# Fitting a nanobody to the helices of a DUF3106 protein

This site on a DUF3106 domain-containing protein from Craterilacuibacter poses a problem of mixed chemistry. Its helices display leucines and tryptophans among lysines, arginines and aspartates, so a binder must cover greasy surface while accommodating the charges beside it.

Target sequence: MTRRLLLCICLYALQASAGTPASPDWNELAEHERQLLAPLARDWNRYSAPKKQDMLALVPDGVTLPPAKRARLQSKLKRWAELTPAQRQLARQNWRKLQAMSPAQQQYWRQQHTPGSLAPR

Starting nanobody: QVQLVESGGGLVQAGGSLRLSCAASGFTLSRYNTWWYRQAPGKEREWVAAIIVRLWFIWYADSVKGRFTISRDNAKNTVYLQMNSLKPEDTAVYYCNVNPVRRGGRIPRYWGQGTQVTVSA

A model of the two together, with the target as the first chain:
Amino acid sequence: MTRRLLLCICLYALQASAGTPASPDWNELAEHERQLLAPLARDWNRYSAPKKQDMLALVPDGVTLPPAKRARLQSKLKRWAELTPAQRQLARQNWRKLQAMSPAQQQYWRQQHTPGSLAPR
Amino acid sequence: QVQLVESGGGLVQAGGSLRLSCAASGFTLSRYNTWWYRQAPGKEREWVAAIIVRLWFIWYADSVKGRFTISRDNAKNTVYLQMNSLKPEDTAVYYCNVNPVRRGGRIPRYWGQGTQVTVSA
């Protein structure tokens, strides 16, 4: 009985979320979200709703990252924020090519390319 | 209906290998970040590995780096965690987690039921 009620509440809550855009302002984020996403703070309120949701998905669910790992993620976010739209598109294209390769093809590709490209390491 | 199903756990001797699967239905996994977490009895859940689509990298906890490999098969809509050189310390329930599909408000987080991995000395 209580589990049926919880399922109904969850479905109802999902249906009711269609009002306010899924585009929270920086100050509407939880403190732990602002701490992790700090490299994006300056530009956050100008991001589209899908971009904000993609970045919020980086926040770990139910775990605390060790400080060194949090700093590493923040460094990646800072680098991402420094890219131009054209550089982000190129990085995305290179990522898709790499992910479509077999492991052997990926190894060969890495040997042929200079370190420090926009492709992920 | 959105579902995640983890499988591939079991009992294995130290030094052995297992491959975990996280099969998704109701959405396309390759569009979203996928996290592998684990939790041992009496311990906090910890992050293990992730595919971070928005930032174009694959990421591992230090305790598993070099031994575990995350990958995906887009045709099967499945993410894998290949676990080699297993140690008793790797004993835990392993979970995958993604943020699929919903707009409006925050992206809901989906968890599977987990798959038990037991590594005997």

All structures and binding effects described here are model predictions, not experimental findings. Numbering is sequential along each chain rather than following an antibody scheme. Each mutant is built on and compared with the template, meaning the best design so far, and every substitution is in the nanobody.

## 1. I52F + L55F + R102Y + G105N

In CDR2, L55 packs against target L58, L77 and W80, while I52 grazes target L58. In CDR3, G105 makes only glancing contacts and R102 no steady ones.

Predicted binding is sharply reduced, and no reliable pose emerges. The two phenylalanines may crowd the hydrophobic patch, although the four changes cannot be separated.

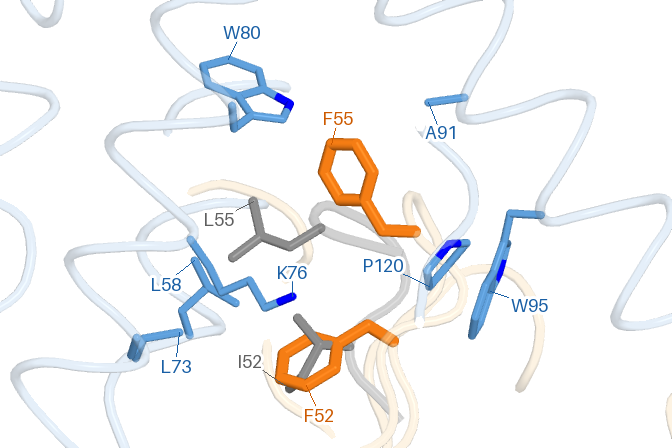
L55F and I52F are overlaid on the template's pose near target L58 and W80, with old side chains gray, new ones orange and target residues blue. Only one of the repeated predictions is pictured each time, with dashes for its possible hydrogen bonds; a bond that most other predictions lack is treated as absent in the text.

## 2. I51T + R54K + N97Q + R103Y

CDR2's R54 forms a salt bridge with target D54. I51 and N97 brush target W95 and D61 respectively, and R103 has no steady partner.

This mutant ranks lower. K54 keeps the bridge and adds a backbone hydrogen bond to target W80, and Y103 meets target P50, so the contacts do not explain the decline.

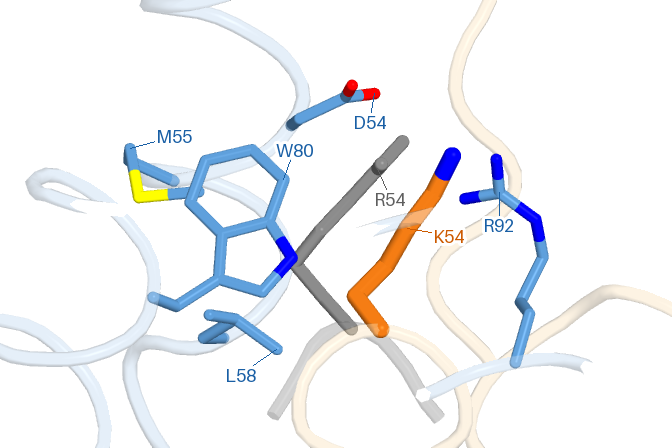
R54K is shown with target D54, L58 and W80.

## 3. L55K + R103G

Lysine replaces the leucine lying against target L58, L77 and W80, and glycine replaces an unengaged CDR3 arginine.

The mutant ranks far lower, with no dependable pose. Burying a charge among hydrophobic side chains is the likely cost, though glycine could also loosen CDR3.

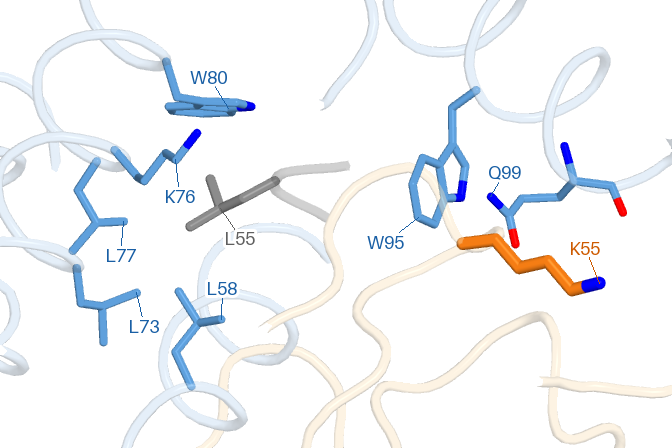
L55K is overlaid on the template's pose beside target L58, L77 and W80.

## 4. W56M + F57L + G104H + R109K

CDR2's W56 reaches target W80, L83, R88, A91, R92, W95 and P120, and F57 rests on target L73 and K76. In CDR3, R109 hydrogen-bonds to the backbone of target L56 and V59, while G104 is peripheral.

Together these are expected to hurt. The pose shifts: M56 retains only target A91, R92 and W95, L57 hardly touches anything, and H104 and K109 find no steady partners. The smaller side chains probably cannot cover what the rings did.

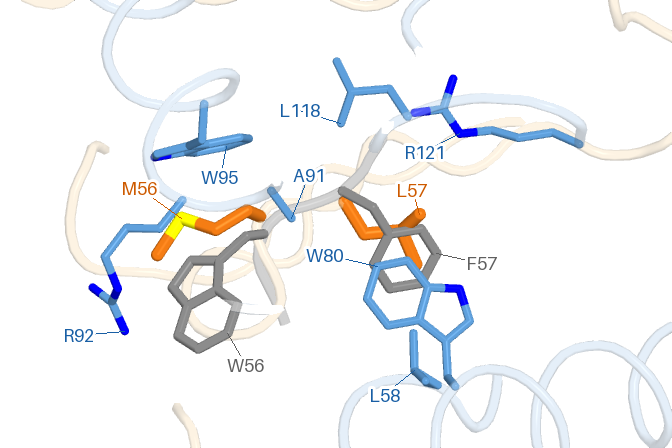
W56M and F57L appear near target A91, R92 and W95, with the template overlaid on the new pose.

## 5. L55Y + G104E

L55 occupies the patch formed by target L58, L77 and W80, whereas G104 only skims target S17 and A22.

Predicted binding is greatly reduced, and the complex cannot be placed reliably. Tyrosine's ring and hydroxyl may fit poorly where leucine sat, but the glutamate could contribute too.

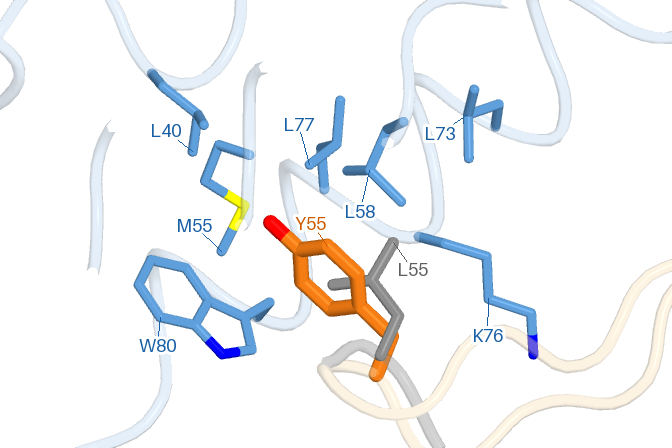
L55Y is overlaid on the template's pose among target L58, L77 and W80.

## 6. W59L

W59, at the end of CDR2, lies against target L65, K69 and L73.

The mutant ranks higher and becomes the template. L59 packs against target K69 and R72, while framework W47 gains target L65 and P66, and L55 gains target L73. A smaller hydrophobic side chain apparently lets its neighbors settle closer.

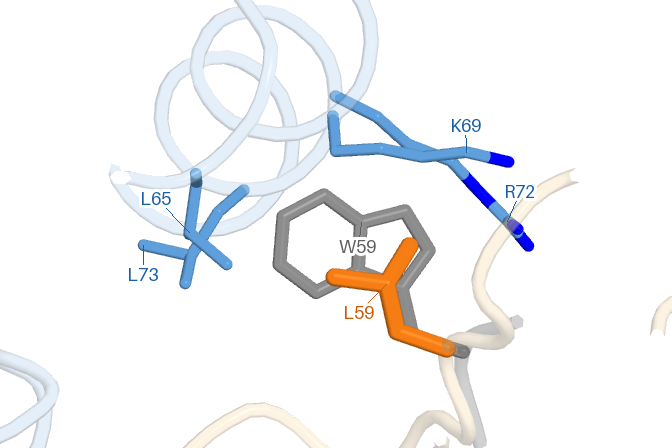
W59L is shown with target L65, K69, R72 and L73.

## 7. I58L + G104S + R106S + P108N

CDR2's I58 leans on target W95, and CDR3's R106 pairs with target E33. G104 grazes target A22, and P108 has no steady contact.

These substitutions are expected to hurt badly, and no convincing pose is found. Losing the salt bridge, the isoleucine's shape or the proline's rigidity could each matter.

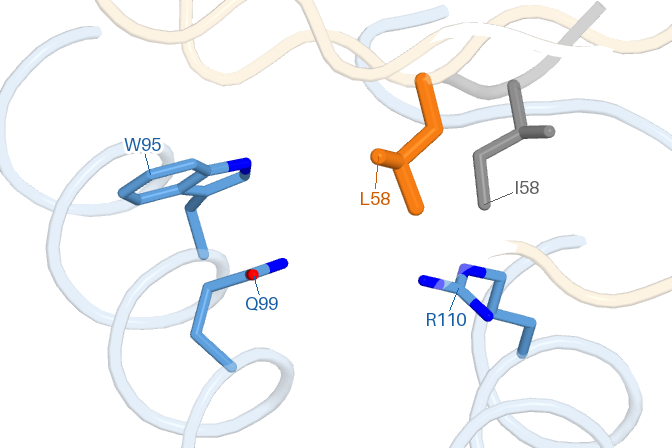
I58L is shown near target W95 and Q99.

## 8. W56G + L59W

W56 spans the target surface from W80 to W95, and L59 rests on target K69 and R72.

Predicted binding is much reduced. In a shifted pose, G56 scarcely reaches target A91 and W95, W59 lies on target L58, L73 and K76, and W47 loses its contacts. Restoring W59 reverses a gain, but deleting the broad ring at 56 plausibly adds much of the damage.

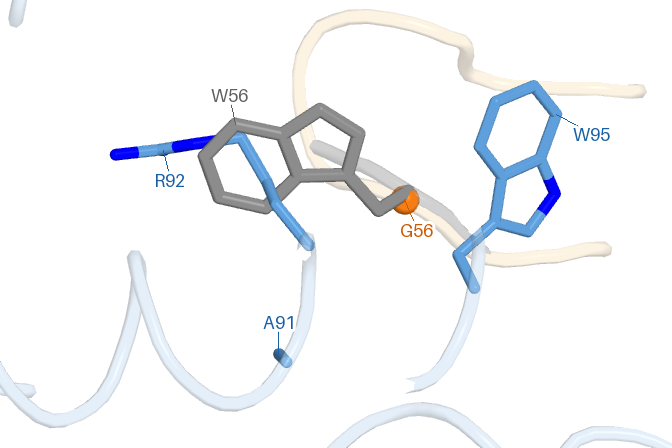
W56G appears by target A91, R92 and W95, with the template overlaid on the new pose.

## 9. T34V + V53T

T34 in CDR1 makes no steady target contact, and V53 in CDR2 just brushes target W95.

Predicted binding is improved, and both substitutions are carried forward. Neither residue gains a partner, while the pose shifts and L55 loses target L73. The contacts offer no explanation, so the effect may be on loop conformation.

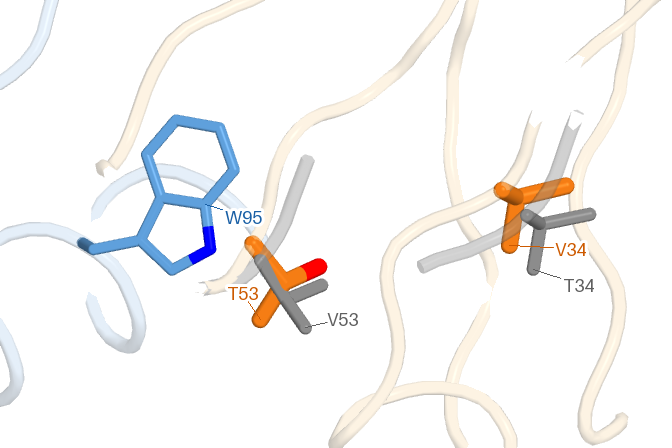
V53T and T34V are shown with target W95.

## 10. R109D

In the current template, CDR3's R109 only grazes target D61.

Reversing its charge ranks lower. D109 remains marginally in touch with target D61, and the pose shifts, taking W35 off target P60 and L65, and W47 off target P66. Repulsion between the aspartates is a reasonable inference.

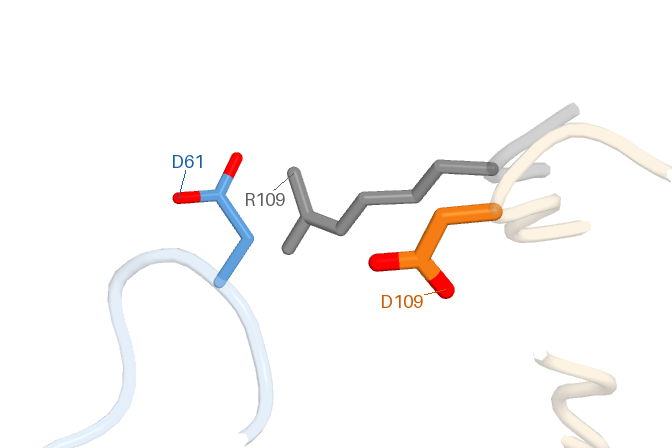
R109D appears beside target D61, with the template overlaid on the new pose.

## 11. R54V + P100I + G104N + I107V

R54 makes its salt bridge to target D54. In CDR3, P100 skims target A57, V59 and D61, G104 skims target Q53, and I107 has no steady partner.

This combination ranks higher and is the new template. V54 packs against target D54 and L58, V107 reaches target P60, and L55 and V101 gain target M55 and Q53 respectively. I100 and N104 contribute little direct contact. Added packing seems to outweigh the lost bridge, though no single substitution can take the credit.

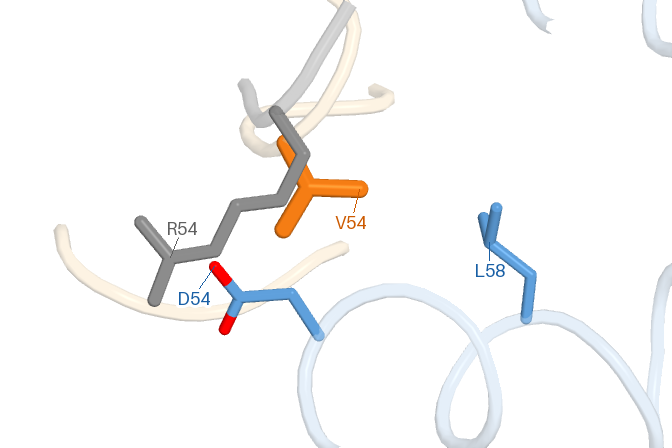
R54V is shown against target D54 and L58.

## 12. F57N

The ring of F57 covers target L73 and K76.

This substitution alone greatly reduces predicted binding. N57 keeps only target K76 and the pose shifts, with W47 losing target L65 and P66, and W56 losing target L83. A small amide is presumably a poor cover for the target's leucine.

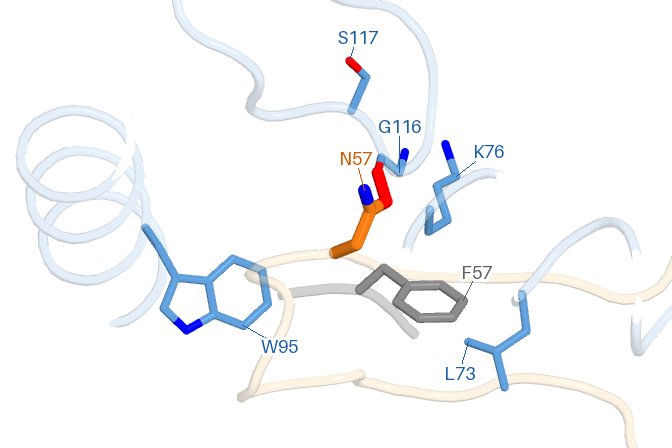
F57N is shown with target L73 and K76.

## 13. N97T + V107P

Both positions are in CDR3, where N97 brushes target D61 and V107 rests on target P60.

Predicted binding is essentially unchanged, so the template stays. T97 has no steady contact, P107 moves to target L56 and A57, and R106 engages target E33 and L56. The loop seems to tolerate alternative packing here.

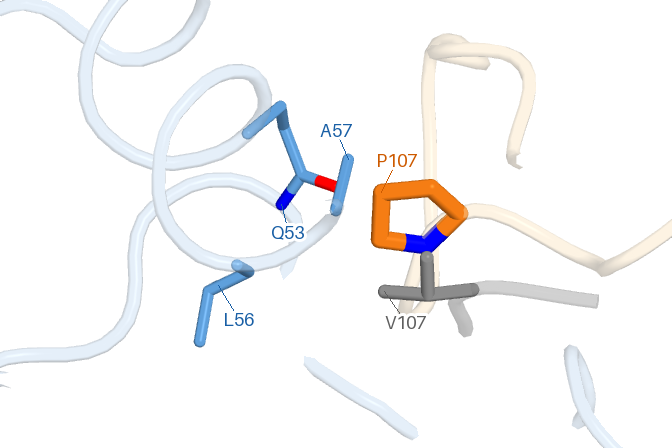
V107P appears near target Q53, L56 and A57, with the template overlaid on the new pose.

## 14. L59Y + N99W

L59 now touches target L65, K69 and R72. CDR3's N99 hydrogen-bonds to target D61 and the backbone of target A57.

The pair is expected to hurt. Y59 adds a hydrogen bond to the backbone of target K69 but loses target L65, and W47 loses target P66. W99 packs on target L56 and A57 without asparagine's hydrogen bonds. Either the bulk at 59 or those lost bonds could be responsible.

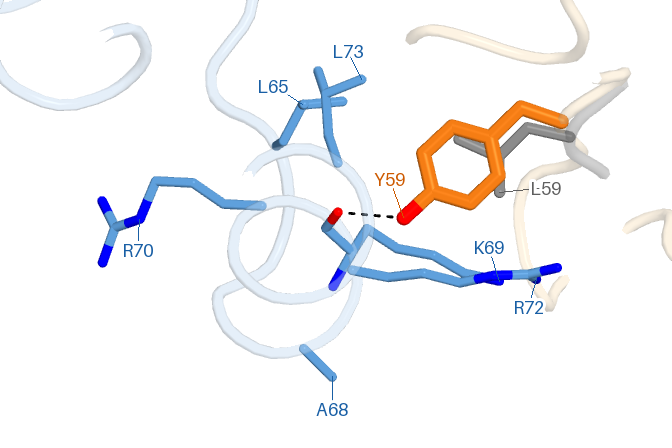
L59Y is shown among target L65, K69 and R72.

## 15. V54G + F57E

V54 sits against target D54 and L58, and F57 against target L73 and K76.

The mutant ranks far lower, even though E57 forms salt bridges with target R72 and K76. The pose shifts, G54 makes only glancing contacts, L55 loses target M55 and L77, and W56 loses target W80. Ion pairs apparently cannot repay the disrupted hydrophobic packing.

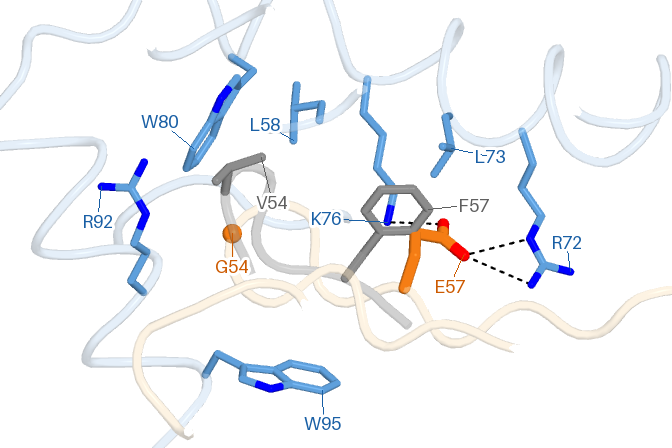
F57E and V54G are shown with target L58, R72, L73 and K76.

## 16. N33Q + W56G + F57E + L59W

CDR1's N33 skims target D54, A57 and L58. W56 spans target W80 to W95, F57 covers target L73 and K76, and L59 meets target L65, K69 and R72.

Predicted binding falls steeply. Q33 reaches target L58, E57 pairs with target R72 and W59 meets target L73, but G56 is nearly out of contact and L55 slips off target M55 and L58. Removing the rings at 56 and 57 probably unseats CDR2.

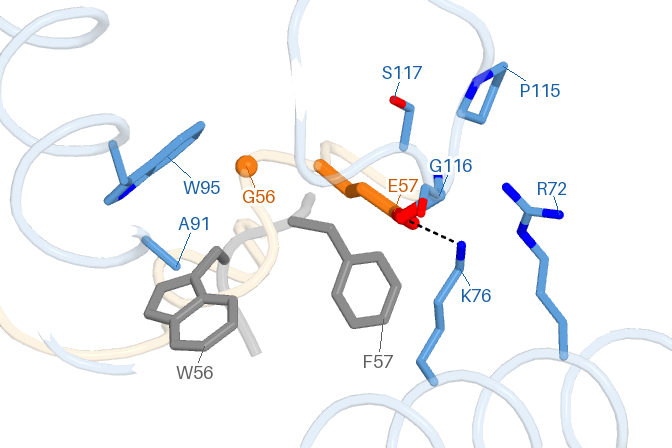
W56G and F57E are shown with target R72, K76, A91 and W95.

## 17. N33V + I52W + V54N + L59E

I52 and V54 both pack against target L58, which N33 grazes. L59 lies along target L65, K69 and R72.

This set is expected to hurt considerably. V33 and W52 contact target L58, N54 moves to target W80, and E59 bridges to target K69 and R72. Meanwhile W56 loses target W80, L55 loses target M55 and W47 loses target P66, suggesting that the new contacts displace better ones.

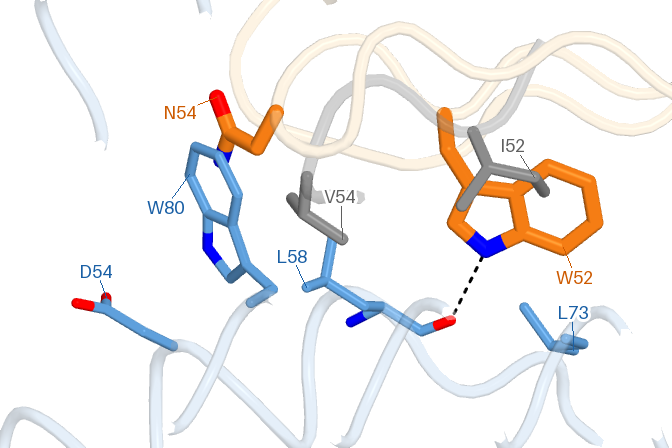
V54N and I52W are shown with target D54, L58, L73 and W80.

## 18. I52V + V54T + L55F + R103E

I52, V54 and L55 converge on target L58, with L55 also touching target M55, K76, L77 and W80. R103 just reaches target A22.

The result ranks far lower. F55 keeps most of leucine's partners and adds target L40, but V52 and T54 withdraw from target L58, and E103 has no steady contact. The pose shifts, possibly because the ring props the loop away.

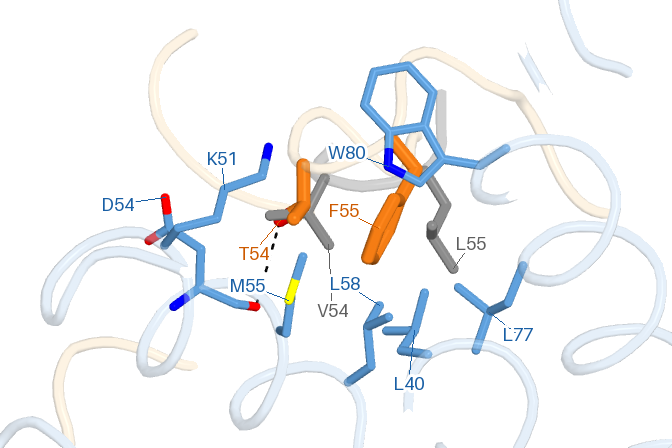
L55F and V54T are shown with target L40, D54, M55, L58 and W80.

## What this target wants from a binder

The best design is mutant 11, which carries T34V + V53T + R54V + W59L + P100I + G104N + I107V. It ranks far above the start and has a confidently predicted interface.

Final nanobody: QVQLVESGGGLVQAGGSLRLSCAASGFTLSRYNVWWYRQAPGKEREWVAAIITVLWFILYADSVKGRFTISRDNAKNTVYLQMNSLKPEDTAVYYCNVNIVRRNGRVPRYWGQGTQVTVSA

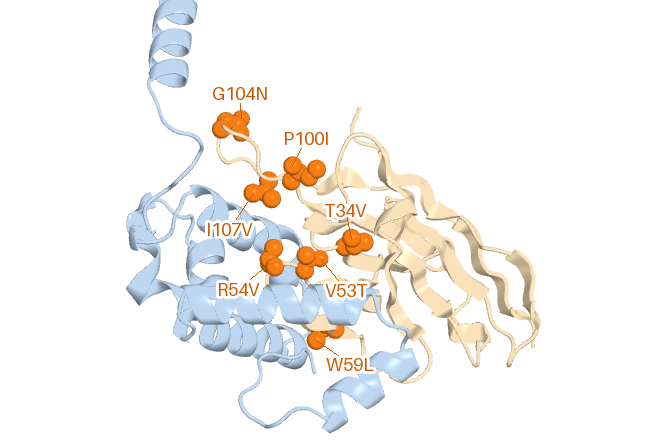
The final complex shows the target in pale blue, the binder in pale orange and side chains that differ from the start as orange spheres.

The predictions favor a hydrophobic CDR2: I52 and V54 against target L58, leucine at 55 beside target L77 and W80, tryptophan at 56 reaching from target W80 to W95, and phenylalanine at 57 over target L73 and K76. At 59 they prefer leucine to tryptophan, with W47 settling on target L65 and P66.

Polar contacts in the final model border this core. Y37 and N99 hydrogen-bond to target D61, R109 forms a salt bridge with it, and D62 pairs with target K69.

Single substitutions argue against a small polar residue at 57 and an acid at 109. Evidence from combined changes, which is less direct, disfavors aromatics or lysine at 55, shrinking 56, and trading hydrophobic packing at 57 or 59 for salt bridges.